# Mutating a minibinder against a rhodanese domain-containing protein

The site considered here, on a rhodanese domain-containing protein from Dekkera bruxellensis, poses a problem of mixed chemistry. Aromatic and aliphatic side chains lie among charged groups and loops with exposed backbone. A binder must cover the nonpolar surface while offering partners to the polar groups that it removes from water.

The target sequence is: MAFTVADLKYIEPSVLREWILKRDEKFPFLIIDVRDSDYVGGHIKGSKNIPSAQVKHELPNIYDTLKEINCKSIVFHCTLSQQRGPSSAMMLLRYLNAVIESSKSSSDEIKFAKSINVYVLRGGFARWQNIYGGDEELTEDYDKKFWTNEF

The starting design, a helical minibinder of 91 residues, is: QEILPYLEKALKKIKEYVKKIEENPSEDNRYKFIKYVIQFVMYSKAIIAKSKLSKKDKKKKDSAEKAKKKVKKLLAGDPELSQDFDIILNS

Co-folded model of the target and the binder:
């Protein structure tokens, strides 16, 4: 059964917070920050930056990482999670469909690809920093002044 | 709460930092340019979203679209800054 846009999930910041805080007691997960030149002012703890322009090229490496660590949960986000984040997540869903439909894939690999949950962080880093920017357990390299409106 | 004045202030800041980058292409000036582009895009998207809920907010959508065109015109001579704006606009 092939993935469609209906299989793209959104995750609330509070849920991702729980995953981060209980990482040692929970399942493995990845956070992919697809911000480009706007990758500034902090980032979510443990996230990896893959600029959105590079995501399509990096899909094989992302998938290989998921396999290596037996990771079935991956979260994409950008600054607002309105375009670049959802588009990058959809690229991975399409990549997974190619794995599922390939005559070269074993039944175990097809089962693994089908088991992956692809999420978009609702509100992106802009919403995340507003709630959790000041929490060093949740956010790294936070620059509050960058996000402060002086007007 | 009125969002349009904040959009216009962000536009003024973008103009300011484009000039500062022309005079001194420092890391700090580029950091500030990115800051105010993000603010501009956030306000622009908020105005557009609100305009779908109210007929009287349609004028504000038109003003936001005009402001967006002003930024694009301002940046047309600088491919790097223009690309930054276009990418962030698609946030």
């Amino acid at each position: 059964m092939a993935f469609t846009v209906a299989d793209l999930k959104y995750i609330e910041p509070s849920v991702l917070r729980e995953w981060i805080l209980k990482r040692d007691e929970k399942f493995p997960f990845l956070i992919i920050d697809v911000r480009d030149s706007d990758y500034v002012g902090g980032h979510i703890k443990g996230s990896k930056n893959i600029p959105s322009a590079q995501v399509k090229h990096e899909l094989p490496n992302i998938y290989d990482t998921l396999k290596e660590i037996n990771c079935k949960s991956i979260v994409f986000h950008c600054t607002l999670s309105q375009q670049r984040g959802p588009s990058s997540a959809m690229m991975l869903l399409r990549y997974l469909n190619a794995v599922i439909e390939s005559s070269k894939s074993s039944s175990d690999e097809i089962k693994f690809a089908k088991s992956i949950n692809v999420y978009v962080l609702r509100g992106g880093f802009a919403r995340w920093q507003n709630i959790y920017g000041g929490d060093e357990e949740l956010t790294e390299d936070y620059d509050k002044k960058f996000w402060t409106n002086e007007f | 709460q009125e969002i349009l004045p904040y959009l216009e202030k962000a536009l003024k800041k973008i103009k300011e930092y484009v000039k500062k980058i022309e005079e001194n292409p420092s890391e700090d000036n580029r950091y500030k340019f990115i800051k105010y582009v993000i603010q501009f895009v956030m306000y622009s998207k908020a105005i557009i979203a609100k305009s779908k809920l109210s007929k009287k907010d349609k004028k504000k959508k038109d003003s936001a679209e005009k402001a967006k065109k002003k930024v694009k015109k301002l940046l047309a001579g600088d491919p790097e800054l223009s690309q930054d704006f276009d990418i962030i606009l698609n946030s």

All structures and outcomes described here are computed predictions, and none has been tested experimentally.

In the starting design, binder helix 1 lies against target Phe151, and helix 2 spans the site from target Phe146 and Glu150 to Asp38 and Leu80. Helix 4 and the binder's tail meet the target segments from Asp36 to Asp38 and from Leu80 to Arg84. Each new design is made from the best design so far and compared with it.

## Tyr6Asn and Ile38Gln

With Tyr6Asn in helix 1 and Ile38Gln in helix 2, predicted affinity is higher. Asn6 still touches target Phe151, as the tyrosine does. Gln38 keeps target Phe146 but exchanges Asp38 for Thr79 and Trp147. Nearby, binder Tyr31 and Ile34 gain contacts with target Phe146, although binder Tyr36 and Ser91 lose hydrogen bonds. A closer fit around that ring may explain the gain, but neither mutation is tested alone. Both are carried forward.

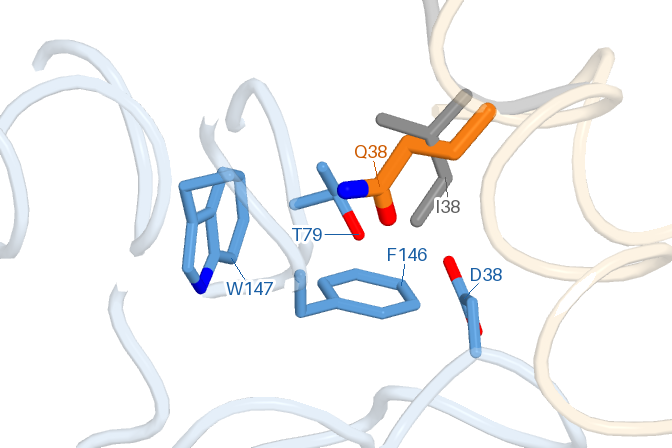
Ile38Gln is shown with the old side chain in gray, the new one in orange, and target Asp38, Thr79, Phe146 and Trp147 in blue. Only one of the repeated predictions is pictured each time, with dashes for its possible hydrogen bonds; some don't hold up in repeat predictions, and the text doesn't count them.

## Gln39Phe and Asn90Gln

The design carrying Gln39Phe in helix 2 and Asn90Gln in the tail is predicted to bind worse. Gln39 hydrogen bonds to the backbone of target Thr148, whereas Phe39 rests against target Trp147, Thr148 and Asn149. Gln90 stays beside target Gln83 and Arg84 but loses some hydrogen bonding to the latter. The rigid ring may be too bulky here, though the effects cannot be separated, and the pair is discarded.

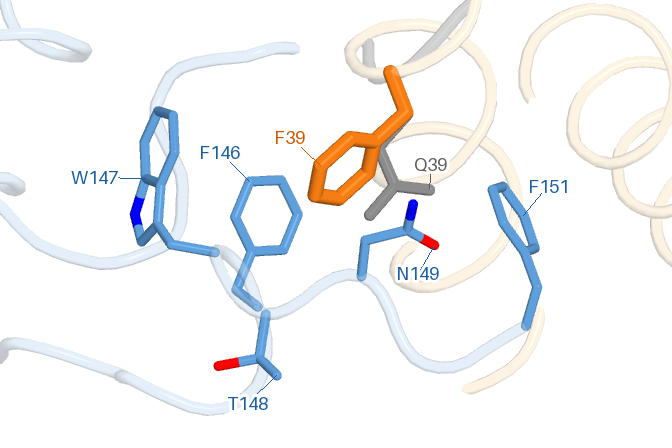
Gln39Phe is shown beside target Trp147, Thr148 and Asn149.

## Ala10Glu and Lys35Leu

Ala10Glu in helix 1 and Lys35Leu in helix 2 bring a large predicted loss. The complex cannot be modelled reliably, so only the earlier contacts offer clues. Lys35 lies on target Phe146, hydrogen bonds to the backbone of Lys145 and Thr148, and forms a salt bridge with Glu150. Leucine can supply none of these polar interactions, while glutamate puts a charge where Ala10 grazes target Phe151. Either could be responsible, and neither is kept.

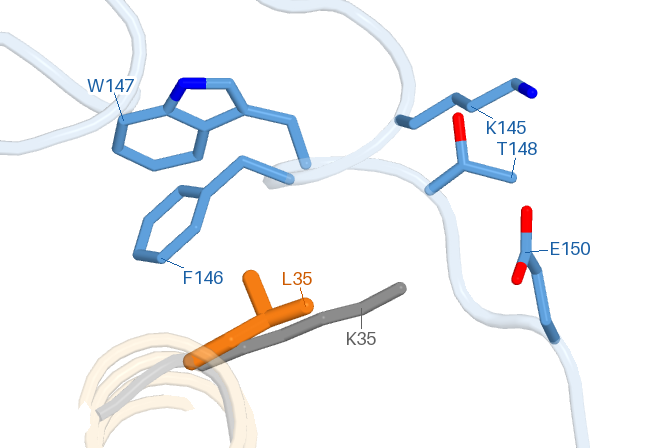
Lys35Leu is laid onto the earlier design's pose, near target Lys145, Phe146, Thr148 and Glu150.

## Asp84Ser and Ser91Glu

The modelled interface deteriorates with Asp84Ser in helix 4 and Ser91Glu at the C-terminus. Ser84 preserves the aspartate's hydrogen bond to target Ser37. Ser91 pairs its backbone with target Leu80, Ser81 and Gln82; Glu91 also bonds to this loop and adds a salt bridge with target Arg84, but comes close to target Asp38. Binder Asn90 meanwhile loses its hydrogen bonds to target Arg84. Charge repulsion and a disturbed tail plausibly outweigh the new contacts, and the design is set aside.

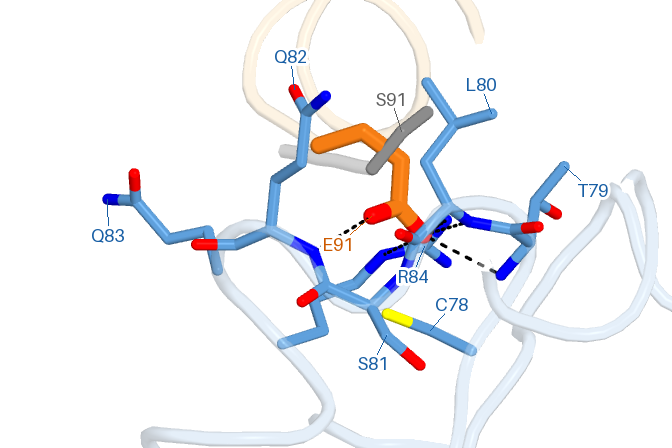
Ser91Glu is shown with the target segment from Cys78 to Arg84.

## Tyr43Asn and Asn90Gln

Pairing Tyr43Asn in helix 2 with Asn90Gln leaves predicted affinity about the same. Tyr43 hydrogen bonds to target Asn149 and lies against Phe151, whereas the shorter asparagine scarcely reaches either. Gln90 keeps its packing but loses the hydrogen bonds to target Arg84. New contacts, including a hydrogen bond from binder Tyr36 to target Glu150, may compensate. Neither mutation is adopted.

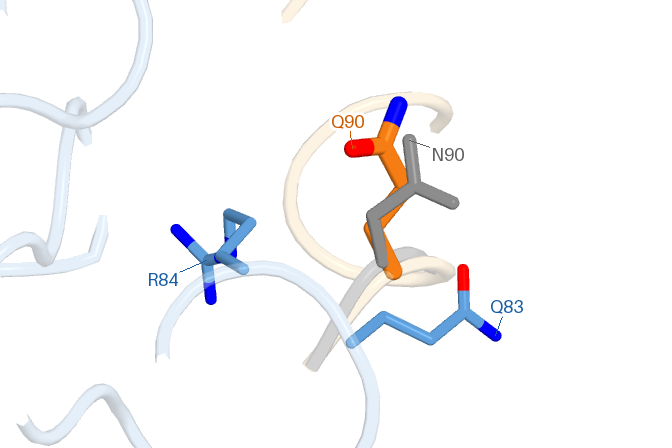
Asn90Gln is shown next to target Gln83 and Arg84.

## Lys9Trp and Ile34Gln

With Lys9Trp in helix 1 and Ile34Gln in helix 2, the design scores far below the best design so far and is dropped. Its placement on the target is uncertain. Before mutation, Lys9 lies along target Phe151, and Ile34 fits against target Ser37, Asp38 and Phe146. Tryptophan may crowd the first site, or glutamine may be too polar for the second.

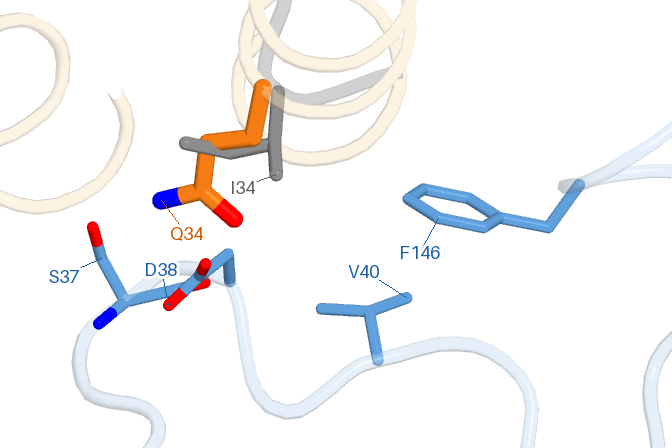
Ile34Gln is superimposed on the earlier design's pose, with target Ser37, Asp38, Val40 and Phe146.

## Lys9Ala and Lys35Arg

Predicted affinity is much lower with Lys9Ala and Lys35Arg. Ala9 still touches target Phe151, though it has less surface to offer than lysine. Arg35 retains the packing on target Phe146 and the hydrogen bonds to the neighboring backbone, but lacks the salt bridge with target Glu150. Binder Gln38 also loses touch with target Thr79. These modest differences do not readily explain so large a loss. Both lysines stay.

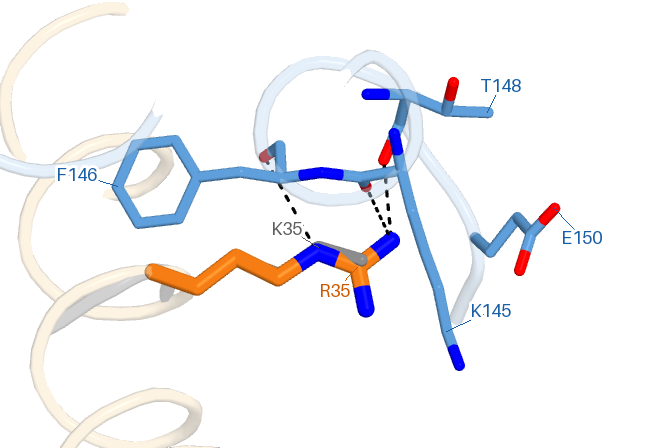
Lys35Arg is shown among target Lys145, Phe146, Thr148 and Glu150.

## Met42Glu and Ser91Glu

Combining Met42Glu in helix 2 with Ser91Glu gives a design predicted to bind far worse. No dependable binding geometry emerges. Both original residues touch target Leu80, and carboxylates would probably pay a high price for shedding water beside this nonpolar side chain. Ser91Glu is now common to two unfavorable designs, although it appears alone in neither. The pair is rejected.

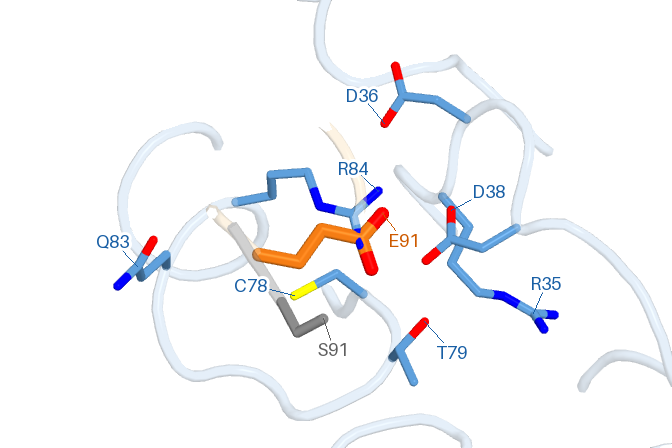
Ser91Glu is laid onto the earlier design's pose, near target Asp36, Asp38, Cys78 and Arg84.

## Gln38Thr and Asn90Gln

Gln38Thr in helix 2, together with Asn90Gln, yields a predicted gain. The smaller threonine gives up target Thr79 and Trp147 but stays on Phe146, and binder Met42 now reaches target Ala126. Gln90 reproduces the asparagine's contacts with target Gln83 and Arg84. A compact residue at binder position 38 may let helix 2 settle more favorably, although a contribution from Gln90 cannot be excluded. Both mutations are carried forward.

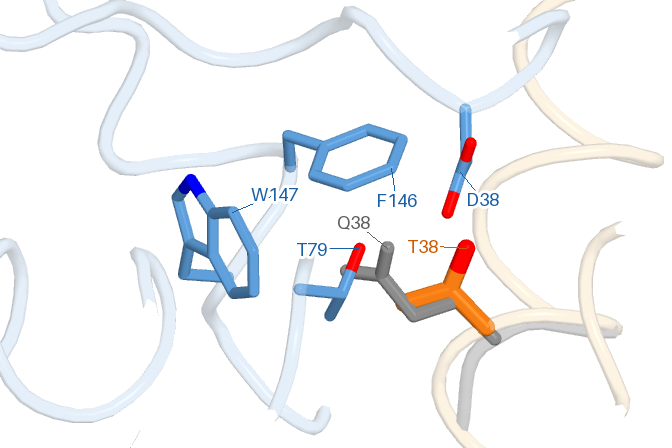
Gln38Thr is shown with target Asp38, Thr79, Phe146 and Trp147.

## Lys35Arg and Gln39Leu

The design with Lys35Arg and Gln39Leu, both in helix 2, scores about level with the best design so far and is not retained. Arg35 trades the salt bridge for further hydrogen bonds to the target backbone, at Phe146 and Glu150. Leu39 loses the bond to target Thr148 and touches Phe151 instead. Arginine is thus tolerated in this setting, which casts suspicion on Lys9Ala in the earlier pairing, although the two designs differ elsewhere too.

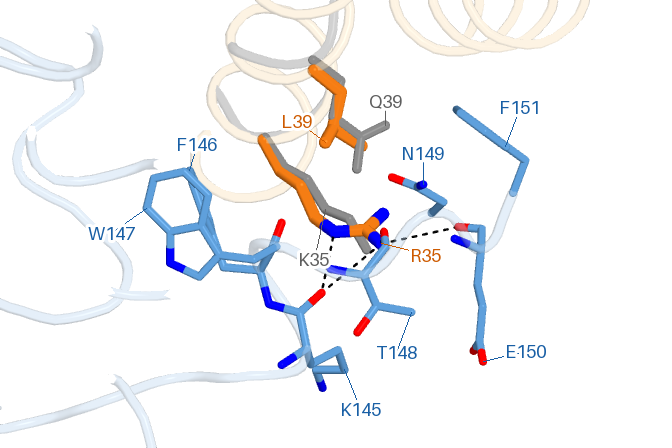
Lys35Arg and Gln39Leu are shown along the target segment from Lys145 to Phe151.

## Lys15Ile and Ile87Thr

Lys15Ile in helix 1 and Ile87Thr in helix 4 make no clear difference to predicted affinity. Binder position 15 has no persistent contact with the target in either form. Thr87, branched like isoleucine, preserves the packing against target Asp36 and Arg84, and its backbone still hydrogen bonds to that arginine. The unchanged contacts fit the outcome, and the original residues remain.

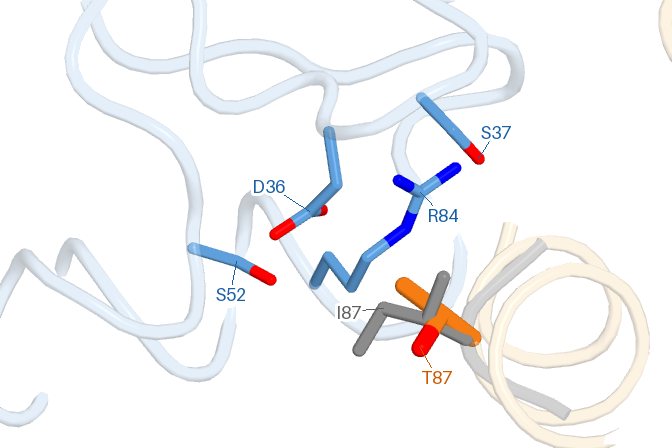
Ile87Thr is shown beside target Asp36, Ser37, Ser52 and Arg84.

## Met42Ile and Ile87Thr

When Met42Ile accompanies Ile87Thr, the design is predicted to bind about equally well. Ile42 holds target Leu80 but no longer reaches Ala126. Thr87 keeps target Asp36 and its backbone bond to Arg84, while losing the packing against that residue. Nonpolar cover for target Leu80 may matter more than the exact shape of the side chain providing it. Neither mutation is kept.

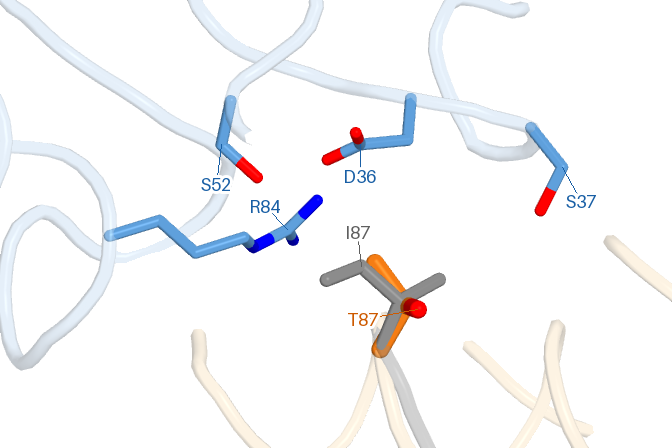
Ile87Thr is drawn in this design with target Asp36, Ser37, Ser52 and Arg84.

## Lys45Met and Asp84Glu

The modelled interface neither improves nor deteriorates appreciably with Lys45Met in helix 2 and Asp84Glu in helix 4. Met45 loses the lysine's hydrogen bond to target Gln83 but lies against Leu80 and Gln82. Glu84 touches target Ser37 without the aspartate's hydrogen bond. Neither bond appears essential, perhaps because water competes for such partners. The best design so far stands.

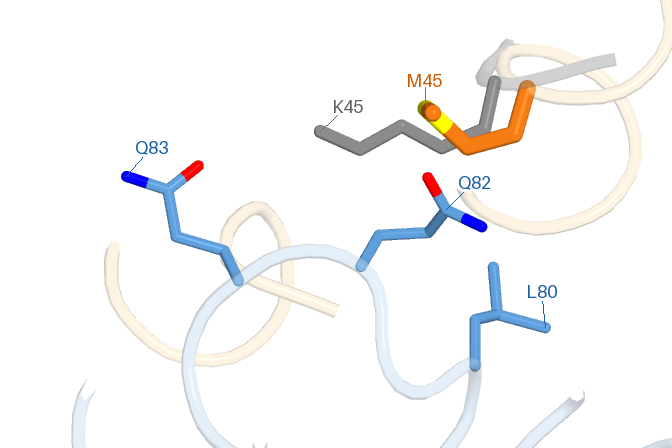
Lys45Met is shown facing target Leu80, Gln82 and Gln83.

## Gln39Leu and Lys45Arg

Gln39Leu with Lys45Arg produces no evident predicted gain or loss. Leu39 replaces the hydrogen bond to target Thr148 with packing against Asn149. Arg45 keeps the lysine's contacts with target Leu80 and Gln83 and adds a hydrogen bond to Gln82. The mutations may each be neutral or may offset one another, and they are not carried forward.

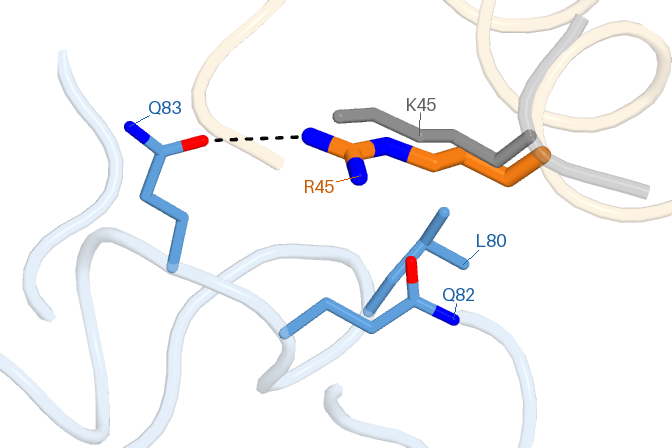
Lys45Arg is shown beside target Leu80, Gln82 and Gln83.

## Tyr36Leu and Ile87Leu

Predicted affinity holds roughly steady with Tyr36Leu in helix 2 and Ile87Leu in helix 4. Binder position 36 shifts from target Phe151 to Glu150, and binder Lys13 follows, forming a salt bridge. Leu87 loses packing against target Arg84 but retains its backbone bond there and its contact with Asp36. The contacts around the target's terminus seem able to rearrange at little net cost. This pair is also left behind.

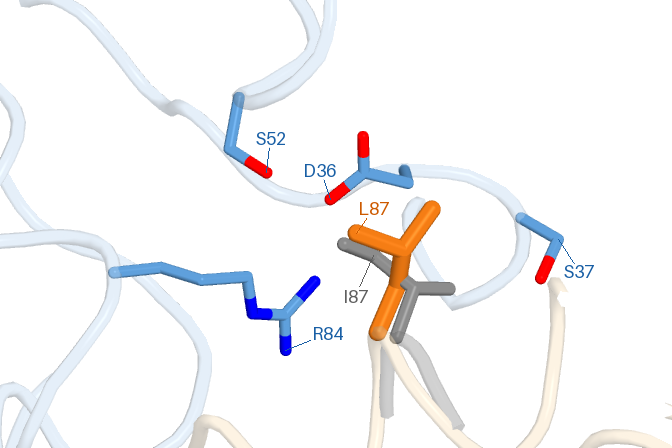
Ile87Leu is shown with target Asp36, Ser37, Ser52 and Arg84.

## Ile34Ser and Ile88Val

A large predicted loss follows Ile34Ser in helix 2 and Ile88Val in helix 4. Val88 still meets target Asp38, but Ser34 retains only target Ser37, losing Asp38 and Phe146. Binder Tyr31 also parts from target Asp143. Since the design containing Ile34Gln fares similarly, a need for nonpolar bulk at binder position 34 is a reasonable inference, though neither design isolates it. Both isoleucines stay.

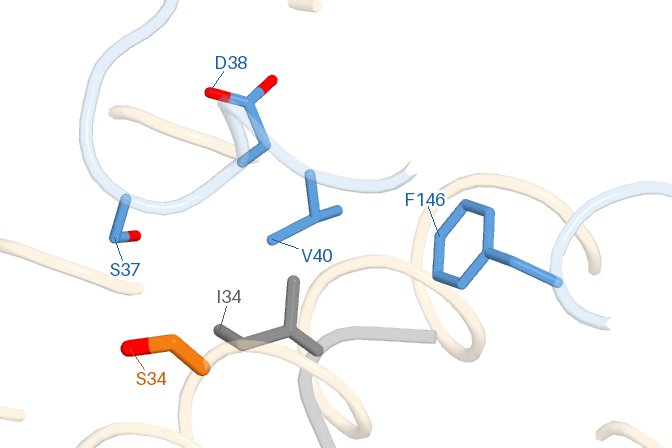
Ile34Ser is shown near target Ser37, Asp38, Val40 and Phe146.

## Tyr6Asn, Ile38Thr and Asn90Gln together

The best design overall arises from the Gln38Thr and Asn90Gln step. It differs from the start by Tyr6Asn, Ile38Thr and Asn90Gln, is predicted to bind far better, and has a confidently modelled interface.

Its sequence is: QEILPNLEKALKKIKEYVKKIEENPSEDNRYKFIKYVTQFVMYSKAIIAKSKLSKKDKKKKDSAEKAKKKVKKLLAGDPELSQDFDIILQS

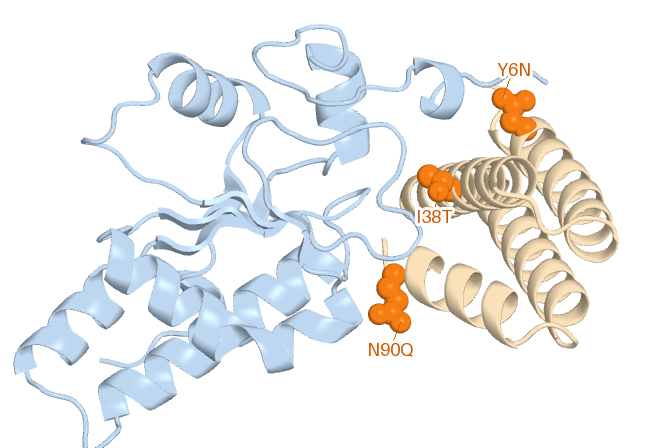
The whole final complex is shown with the target in pale blue, the binder in pale orange, and the side chains that differ from the start as orange spheres.

## What the target asks of a binder

The predictions favor an interface centered on helix 2, with binder Tyr31, Ile34, Lys35 and Thr38 gathered around target Phe146. As far as paired mutations can show, the preference is for a substantial nonpolar side chain at position 34, a compact one such as threonine at 38, and a long, positively charged hydrogen bond donor at 35 to reach the target backbone. Methionine or isoleucine at position 42 covers target Leu80.

On the flanks, the favored designs keep binder Lys9 against target Phe151 and a small Ser91 in a tail that pairs with the target backbone between Leu80 and Arg84. Binder positions 36, 43, 45, 84 and 87 appear more permissive, and position 39 accepts glutamine or leucine.

The predictions argue against polar replacements at binder position 34, glutamate at 42 or 91, and tryptophan or alanine at 9. With less evidence, they also disfavor phenylalanine at 39 and the combination of glutamate at 10 with leucine at 35. Additional contacts do not by themselves raise predicted affinity here, and the modelled site seems to reward side chains that match their surroundings in size and charge.